Student: The target is the glycine cleavage system H protein from Schistosomatidae.

Target sequence: MYVLLGRPTSLISKTILLSRTFSTSCKLTSNVYYTQKHEWIKVNGDVGTVGISKYAEQNLGDIVYVELPAVGDKVNVNDQCAVVESVKAVSEVYSPVSGTIIEVNSDVEKSTKIINQSPSDEGWLFKLRLSDLSQVKNLLSEENYDKFLTSES

Starting minibinder: SKLMIIIQLITLEQTHDTIASIIKNMIANAPDSDSEYKKELKELLKAVKREYFYMKYGLEKKLEQ

In silico complex, binder last:
């Protein structure tokens, strides 16, 4: 009994480990980048989550239909890998980076309204494992995307 | 009535699920050597899904009136 209390897995050690885990996770979730075609990507390690920007969603209006890639598809940067269709228009979605599709948003496949309700969060379209992390350097930061939107008006 | 639109939405979903399941089964049972037939079935499945979502959207807009 006493020997178990003396192990490095004490309550204090567990608390410190949890704090480090939370800090690392928060740091990784701040990496959001944009394309000039109004896609966003959130990068966490070698995994990117991709969706359409709020600006694109506002221009499209009510989304009726989506076409998502298949898990396992290999895509190159700027390949068309999804389609988002509204009553007004059809928007092709291009991959911001090269990689392999590892997940698609099944909630969006069930209800396309999620894209309208939460384009930057719950309305993500697909996730991929990046094959070349250096490609992120070619993308727009949120600040530069905001400047891009203003200069295009 | 709104009840009738809700019944139409339920019927639409059930009908779509049945048709989509039949096509998915045809894809699964198709010989691997007949890749063009599998491709045609996959395109048919996409078309059925697209039609379902447009019909669903129309009924949901009526429900909001």
């Amino acid at each position: 009994m006493y020997v178990l209390l003396g192990r490095p897995t004490s309550l204090i050690s567990k608390t410190i480990l949890l704090s480090r885990t939370f800090s690392t996770s928060c740091k990784l979730t701040s990496n959001v980048y944009y394309t000039q075609k109004h896609e966003w990507i959130k990068v966490n390690g070698d995994v990117g989550t991709v969706g359409i920007s709020k600006y694109a969603e506002q221009n499209l209006g009510d989304i009726v239909y989506v076409e998502l890639p298949a898990v396992g598809d290999k895509v190159n940067v700027n390949d068309q890998c999804a389609v988002v269709e509204s009553v007004k228009a059809v928007s092709e979605v291009y991959s911001p980076v090269s990689g392999t599709i590892i997940e698609v948003n099944s909630d969006v496949e069930k209800s396309t309204k999620i894209i309208n309700q939460s384009p930057s969060d719950e309305g993500w379209l697909f996730k991929l494992r990046l094959s070349d992390l250096s490609q992120v350097k070619n993308l727009l930061s949120e600040e530069n995307y905001d400047k891009f939107l203003t200069s295009e008006s | 009535s709104k009840l009738m639109i809700i019944i139409q939405l339920i019927t639409l979903e059930q009908t779509h699920d049945t048709i989509a399941s039949i096509i998915k089964n045809m894809i699964a049972n198709a010989p691997d050597s007949d890749s063009e037939y599998k491709k045609e079935l996959k395109e048919l499945l996409k078309a059925v899904k697209r039609e379902y979502f447009y019909m669903k959207y129309g009924l949901e807009k009526k429900l909001e009136q």

Tutor: Every structure here, and every gain, loss or lack of change in binding, is a computational estimate rather than a measurement.

Student: What does Tyr54Asp do to the starting binder?

Tutor: Predicted affinity falls sharply. Tyr54, on the binder's second helix, rests against the target's Val64 and Glu85 and hydrogen-bonds to that glutamate. With aspartate, no reliable bound structure emerges. It probably covers too little surface and brings a negative charge close to Glu85. The starting sequence remains our template, the best design so far.

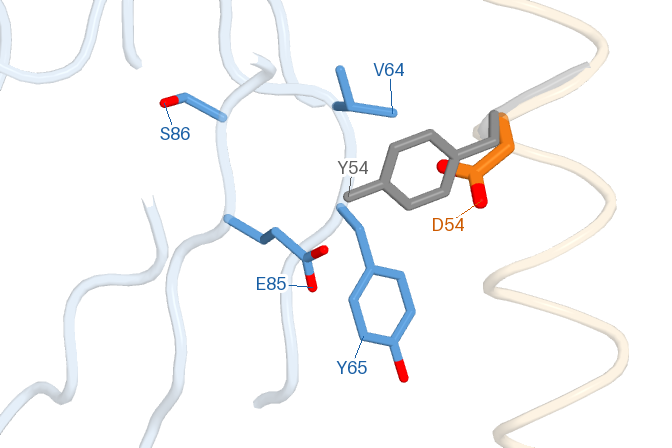
Tyr54Asp overlaid on the template's pose near target Val64 and Glu85, with the old side chain gray, the new one orange and target residues blue. Only one of the repeated predictions is pictured each time, with dashes for its possible hydrogen bonds; only those that persist from model to model count as bonds in the text.

Student: And Arg50Gln, one turn earlier on that helix?

Tutor: This design is predicted to bind far more weakly. The binder's Arg50 lies against the target's Tyr65 and forms a salt bridge with Glu85. Glutamine is shorter and neutral, which may be why the design has no dependable placement on the target.

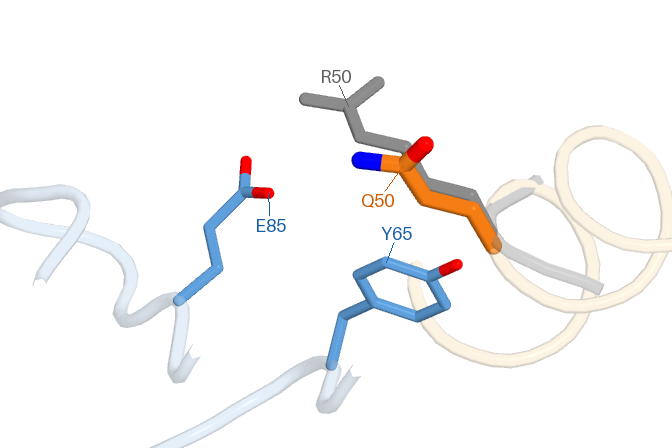
Arg50Gln overlaid on the template's pose, with target Tyr65 and Glu85.

Student: What about Tyr57Lys?

Tutor: It is predicted to destabilize the complex greatly. The binder's Tyr57 hydrogen-bonds to the target's Asp62 and sits against Asp62, Val64 and Val87. Lysine could in principle pair with the aspartate, but the binding mode becomes uncertain. A thin, charged chain is likely a poor cover for the valines.

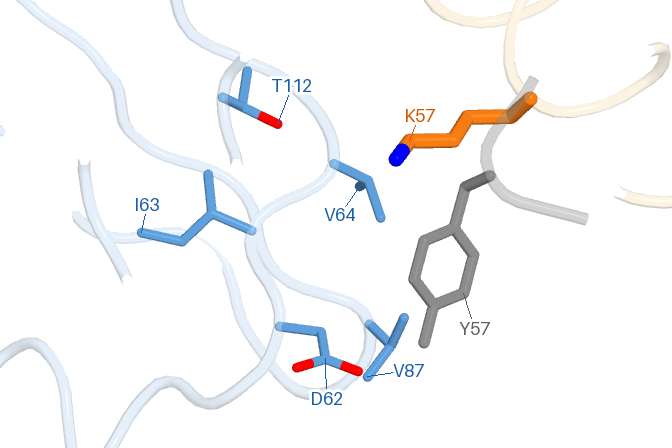
Tyr57Lys, with target Asp62, Val64 and Val87.

Student: And a neutral side chain there, Tyr57Gln?

Tutor: Predicted affinity again falls steeply, and the binder's position is unresolved. Glutamine can make hydrogen bonds, so that ability alone seems insufficient without the ring's reach and broad face.

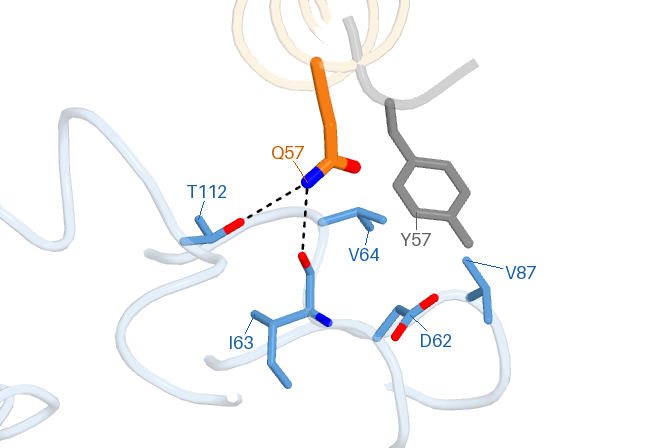
Tyr57Gln, with target Asp62, Val64 and Val87.

Student: How does Lys61Tyr fare?

Tutor: Predicted affinity is about unchanged. The binder's Lys61 forms a salt bridge with the target's Asp62, whereas tyrosine makes no lasting contact. That bridge appears dispensable, perhaps because water competes for both charges. The template keeps lysine.

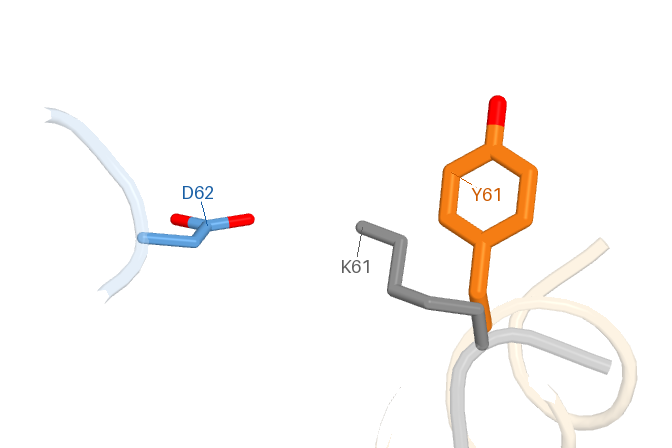
Lys61Tyr, with target Asp62.

Student: What happens with Phe53Met?

Tutor: The design is predicted to bind much more tightly, and it becomes the template. Both side chains lie against the target's Val64, so the contacts don't explain the gain. Flexible, unbranched methionine may fit this nonpolar spot more easily than a rigid ring.

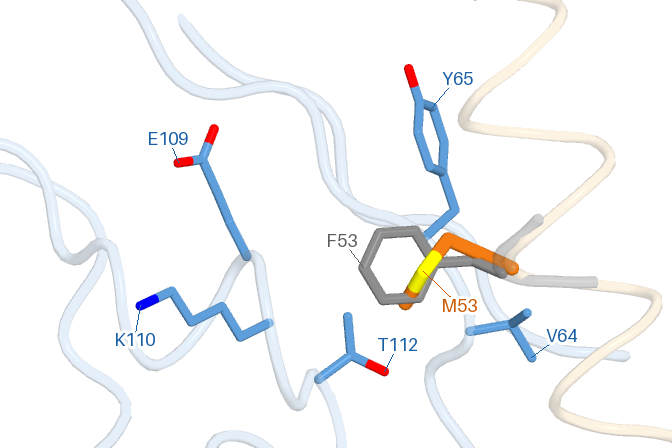
Phe53Met, with target Val64, Tyr65 and Lys110.

Student: With Met53 in place, what does Glu64Leu do?

Tutor: It leaves predicted binding much as it was. The binder's Glu64, near the end of the second helix, only grazes the target's Lys113, and leucine finds no consistent partner. The position seems peripheral, and the change is not kept.

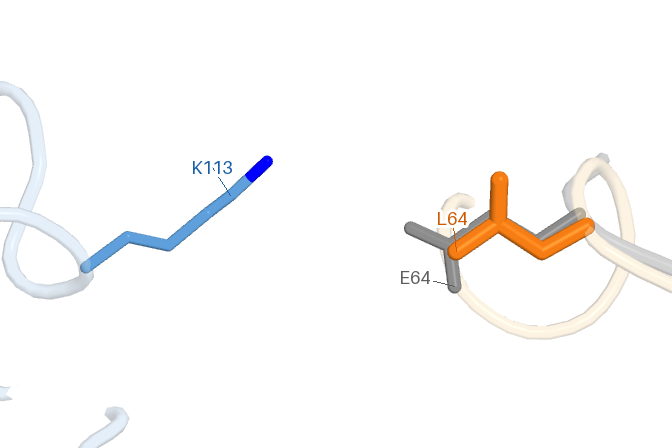
Glu64Leu, with target Lys113.

Student: What about Arg50Met?

Tutor: Predicted affinity falls a long way, with no trustworthy model of the complex. In this template, Arg50 leans on the target's Tyr65 and Glu85 and pairs with the glutamate's charge. Methionine mimics arginine's nonpolar stem but lacks its charged tip. Taken with glutamine, this suggests the salt bridge matters.

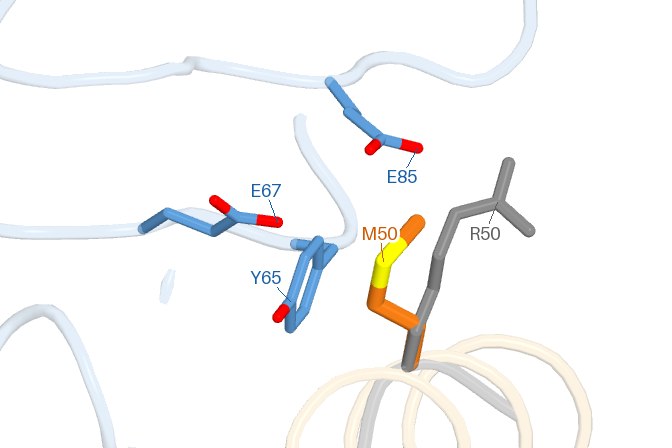
Arg50Met overlaid on the template's pose, with target Tyr65 and Glu85.

Student: And Tyr54Trp?

Tutor: That is predicted to stabilize the complex. Here Tyr54 touches the target's Val64 and hydrogen-bonds to Glu85. Tryptophan keeps both interactions and also spreads over Glu85, Ser86 and Val87, while the binder's Arg50 loses its packing against Glu85 but retains the salt bridge. The larger ring system probably buries more surface while still offering a hydrogen-bond donor. The template now carries Phe53Met + Tyr54Trp.

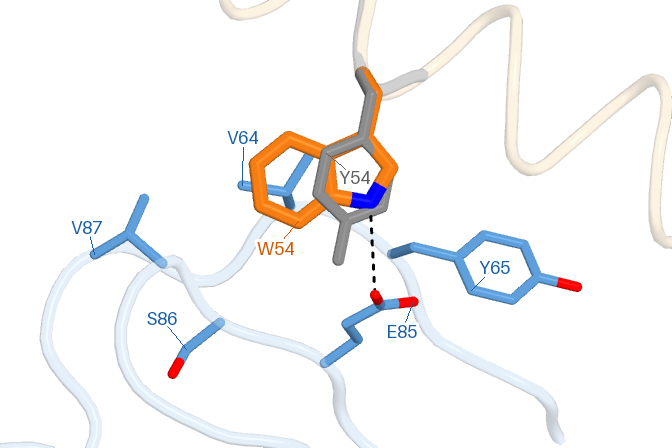
Tyr54Trp, with target Val64, Glu85, Ser86 and Val87.

Student: What does Trp54Ala do to that template?

Tutor: It is predicted to bind far more weakly, and no convincing bound arrangement remains. Alanine suits a helix, but its methyl group can neither span the target's Val64, Ser86 and Val87 nor hydrogen-bond to Glu85, which likely accounts for the loss.

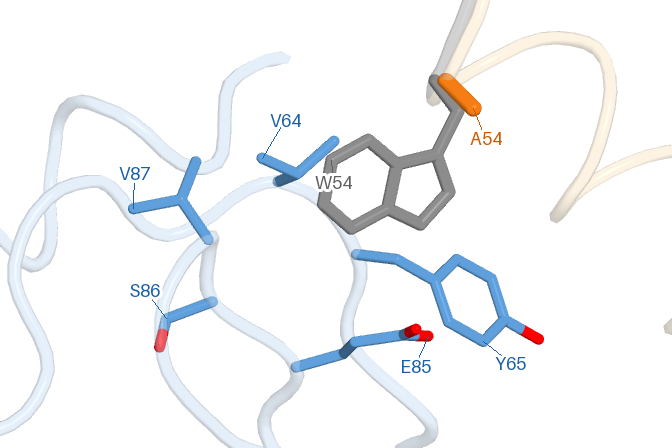
Trp54Ala overlaid on the template's pose, with target Val64, Glu85, Ser86 and Val87.

Student: And Arg50Gln, now alongside Met53 and Trp54?

Tutor: As before, predicted affinity falls sharply. Arg50 still meets the target's Tyr65 and bridges to Glu85, and with glutamine the docking is again uncertain. The improved neighbors apparently cannot make up for the arginine.

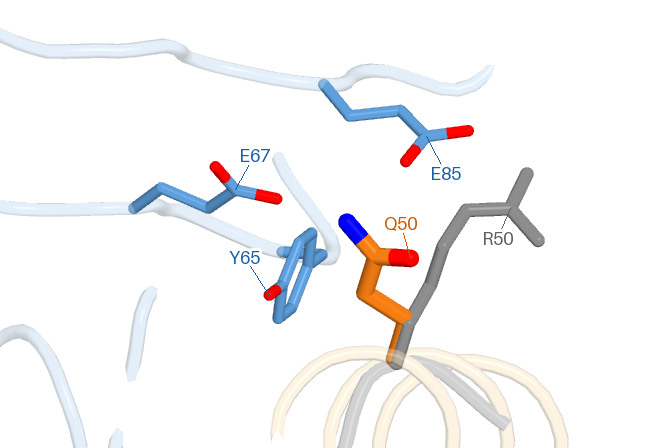
Arg50Gln overlaid on the updated template's pose, with target Tyr65 and Glu85.

Student: How about Met53Glu?

Tutor: A large destabilization of the complex is predicted. In the current template, Met53 nestles against the target's Val64 and Tyr65. Glutamate is similar in length, yet gives no credible bound structure. Burying a charge against those residues is probably costly.

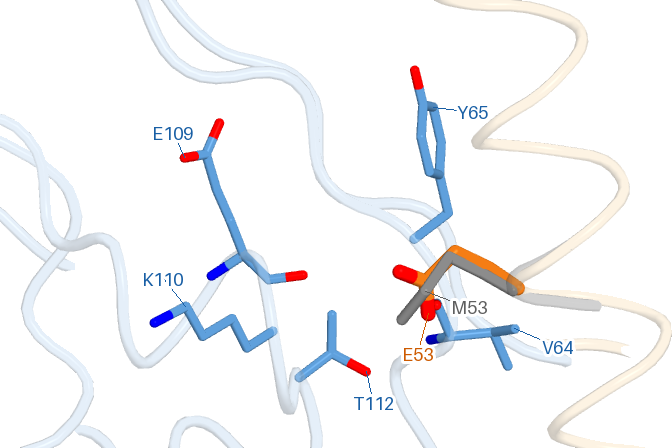
Met53Glu overlaid on the template's pose, with target Val64 and Tyr65.

Student: And a nonpolar replacement, Met53Ile?

Tutor: It too is predicted to bind much more weakly. Isoleucine still touches the target's Val64 and Tyr65, but other contacts shift. The binder's Lys46 gains packing and a salt bridge with the target's Glu67, and Arg50 settles against Glu85. Further along, Tyr57 loses its hydrogen bond and packing with Asp62, and the binder's Glu60 loses its salt bridge to the target's Lys113. Branching near the backbone may tilt the helix, favoring one end of the interface at the other's expense.

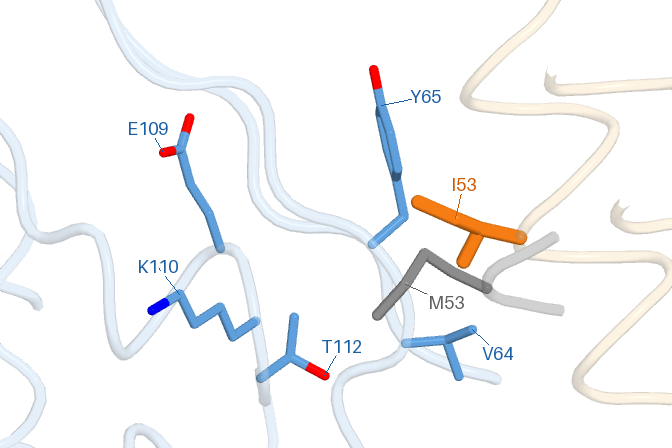
Met53Ile, with target Val64 and Tyr65.

Student: What does Tyr57Arg give?

Tutor: A steep fall in predicted affinity, with the binder's placement in doubt. Arginine has a flat tip and could complement the target's Asp62, but it presumably cannot replace tyrosine's nonpolar contact with Val64 and Val87.

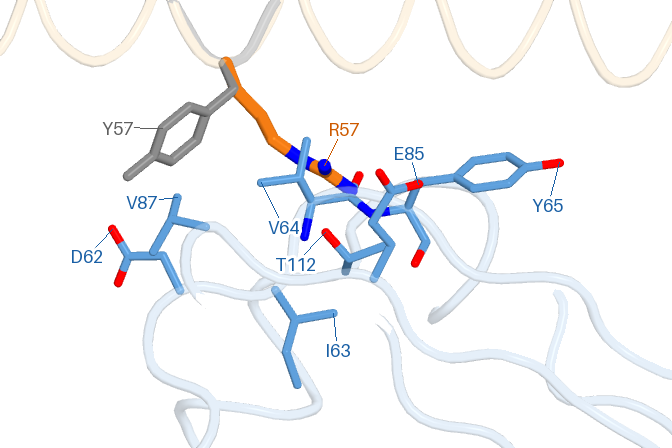
Tyr57Arg overlaid on the template's pose, with target Asp62, Val64 and Val87.

Student: And Trp54Arg?

Tutor: This change is predicted to destabilize the complex strongly. Arginine still touches the target's Val64 and forms a salt bridge with Glu85, but tryptophan's packing against Glu85, Ser86 and Val87 disappears. The binder's Met53 also loses touch with Val64. Broad aromatic coverage seems worth more here than a charge pair.

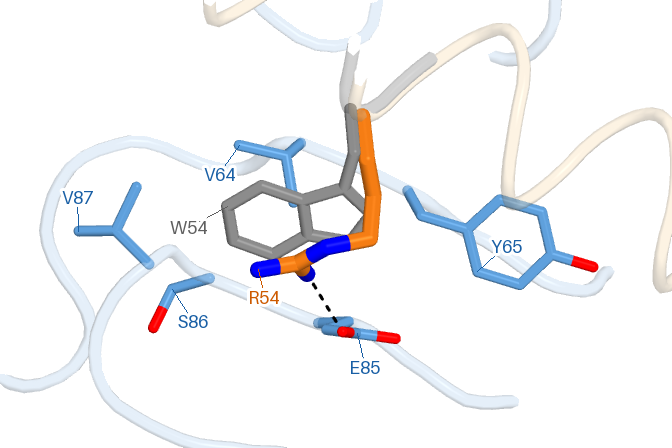
Trp54Arg, with target Val64, Glu85, Ser86 and Val87.

Student: What about Glu60Ile?

Tutor: Predicted affinity falls greatly, and the complex no longer takes a well-defined form. The binder's Glu60 makes a salt bridge with the target's Lys113, which isoleucine cannot do. That pairing may anchor this end of the helix, though one replacement cannot separate lost charge from awkward shape.

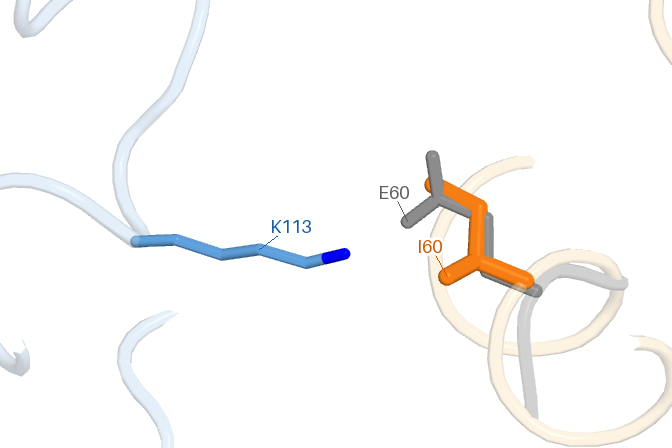
Glu60Ile overlaid on the template's pose, with target Lys113.

Student: How does Tyr57Val turn out?

Tutor: It is predicted to bind far more weakly, with no dependable binding mode. Valine is nonpolar like the target's Val64 and Val87, but it is short and cannot hydrogen-bond to Asp62. Together, the replacements here suggest that tyrosine's ring and hydroxyl work as a unit.

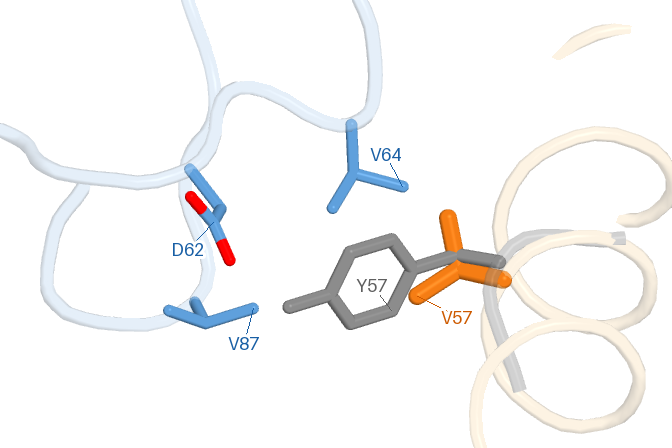
Tyr57Val, with target Asp62, Val64 and Val87.

Student: And Met53Leu?

Tutor: Predicted affinity falls, though less than with isoleucine or glutamate. Leucine keeps contact with the target's Tyr65 but loses Val64. Its forked end may not reach where methionine's slender chain does, so methionine stays.

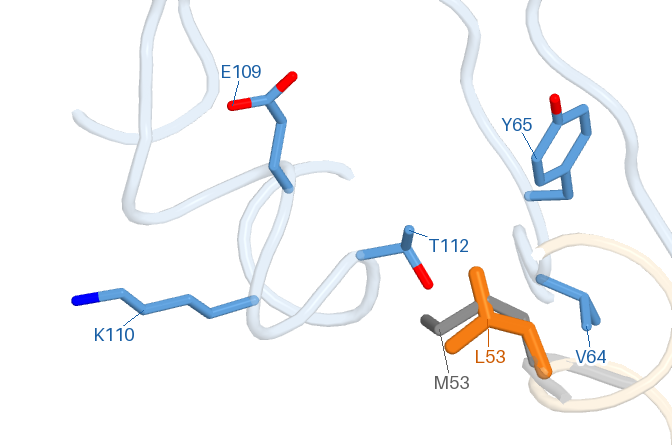
Met53Leu, with target Val64 and Tyr65.

Student: Which design comes out best overall?

Tutor: The one with Phe53Met + Tyr54Trp. It is predicted to bind much more tightly than the starting binder, and its interface is modelled with confidence.

Final sequence: SKLMIIIQLITLEQTHDTIASIIKNMIANAPDSDSEYKKELKELLKAVKREYMWMKYGLEKKLEQ

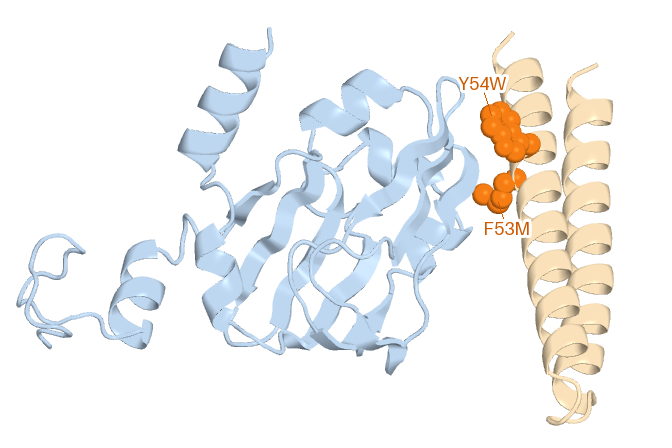
The whole final complex, with the target pale blue, the binder pale orange and the changed side chains, Met53 and Trp54, as orange spheres.

Student: So what does this target want from a binder?

Tutor: The predictions favor one helix face that covers the target's Val64, Tyr65 and Val87 and meets the surrounding charges. At binder position 53 they favor flexible, unbranched methionine against Val64 and Tyr65. Position 54 does best with a large aromatic that donates a hydrogen bond to Glu85, tryptophan ahead of tyrosine. At 57, tyrosine covers the valines and hydrogen-bonds to Asp62.

On either side, they favor the binder's Arg50 paired with the target's Glu85, and its Glu60 paired with the target's Lys113. The binder's Lys49 also touches Tyr65, but its importance is untested, while binder positions 61 and 64 each tolerate the replacement tried.

The predictions argue against neutralizing 50 or 60, putting branched or acidic side chains at 53, or trading the rings at 54 and 57 for smaller or charged side chains, even where the charge looks complementary.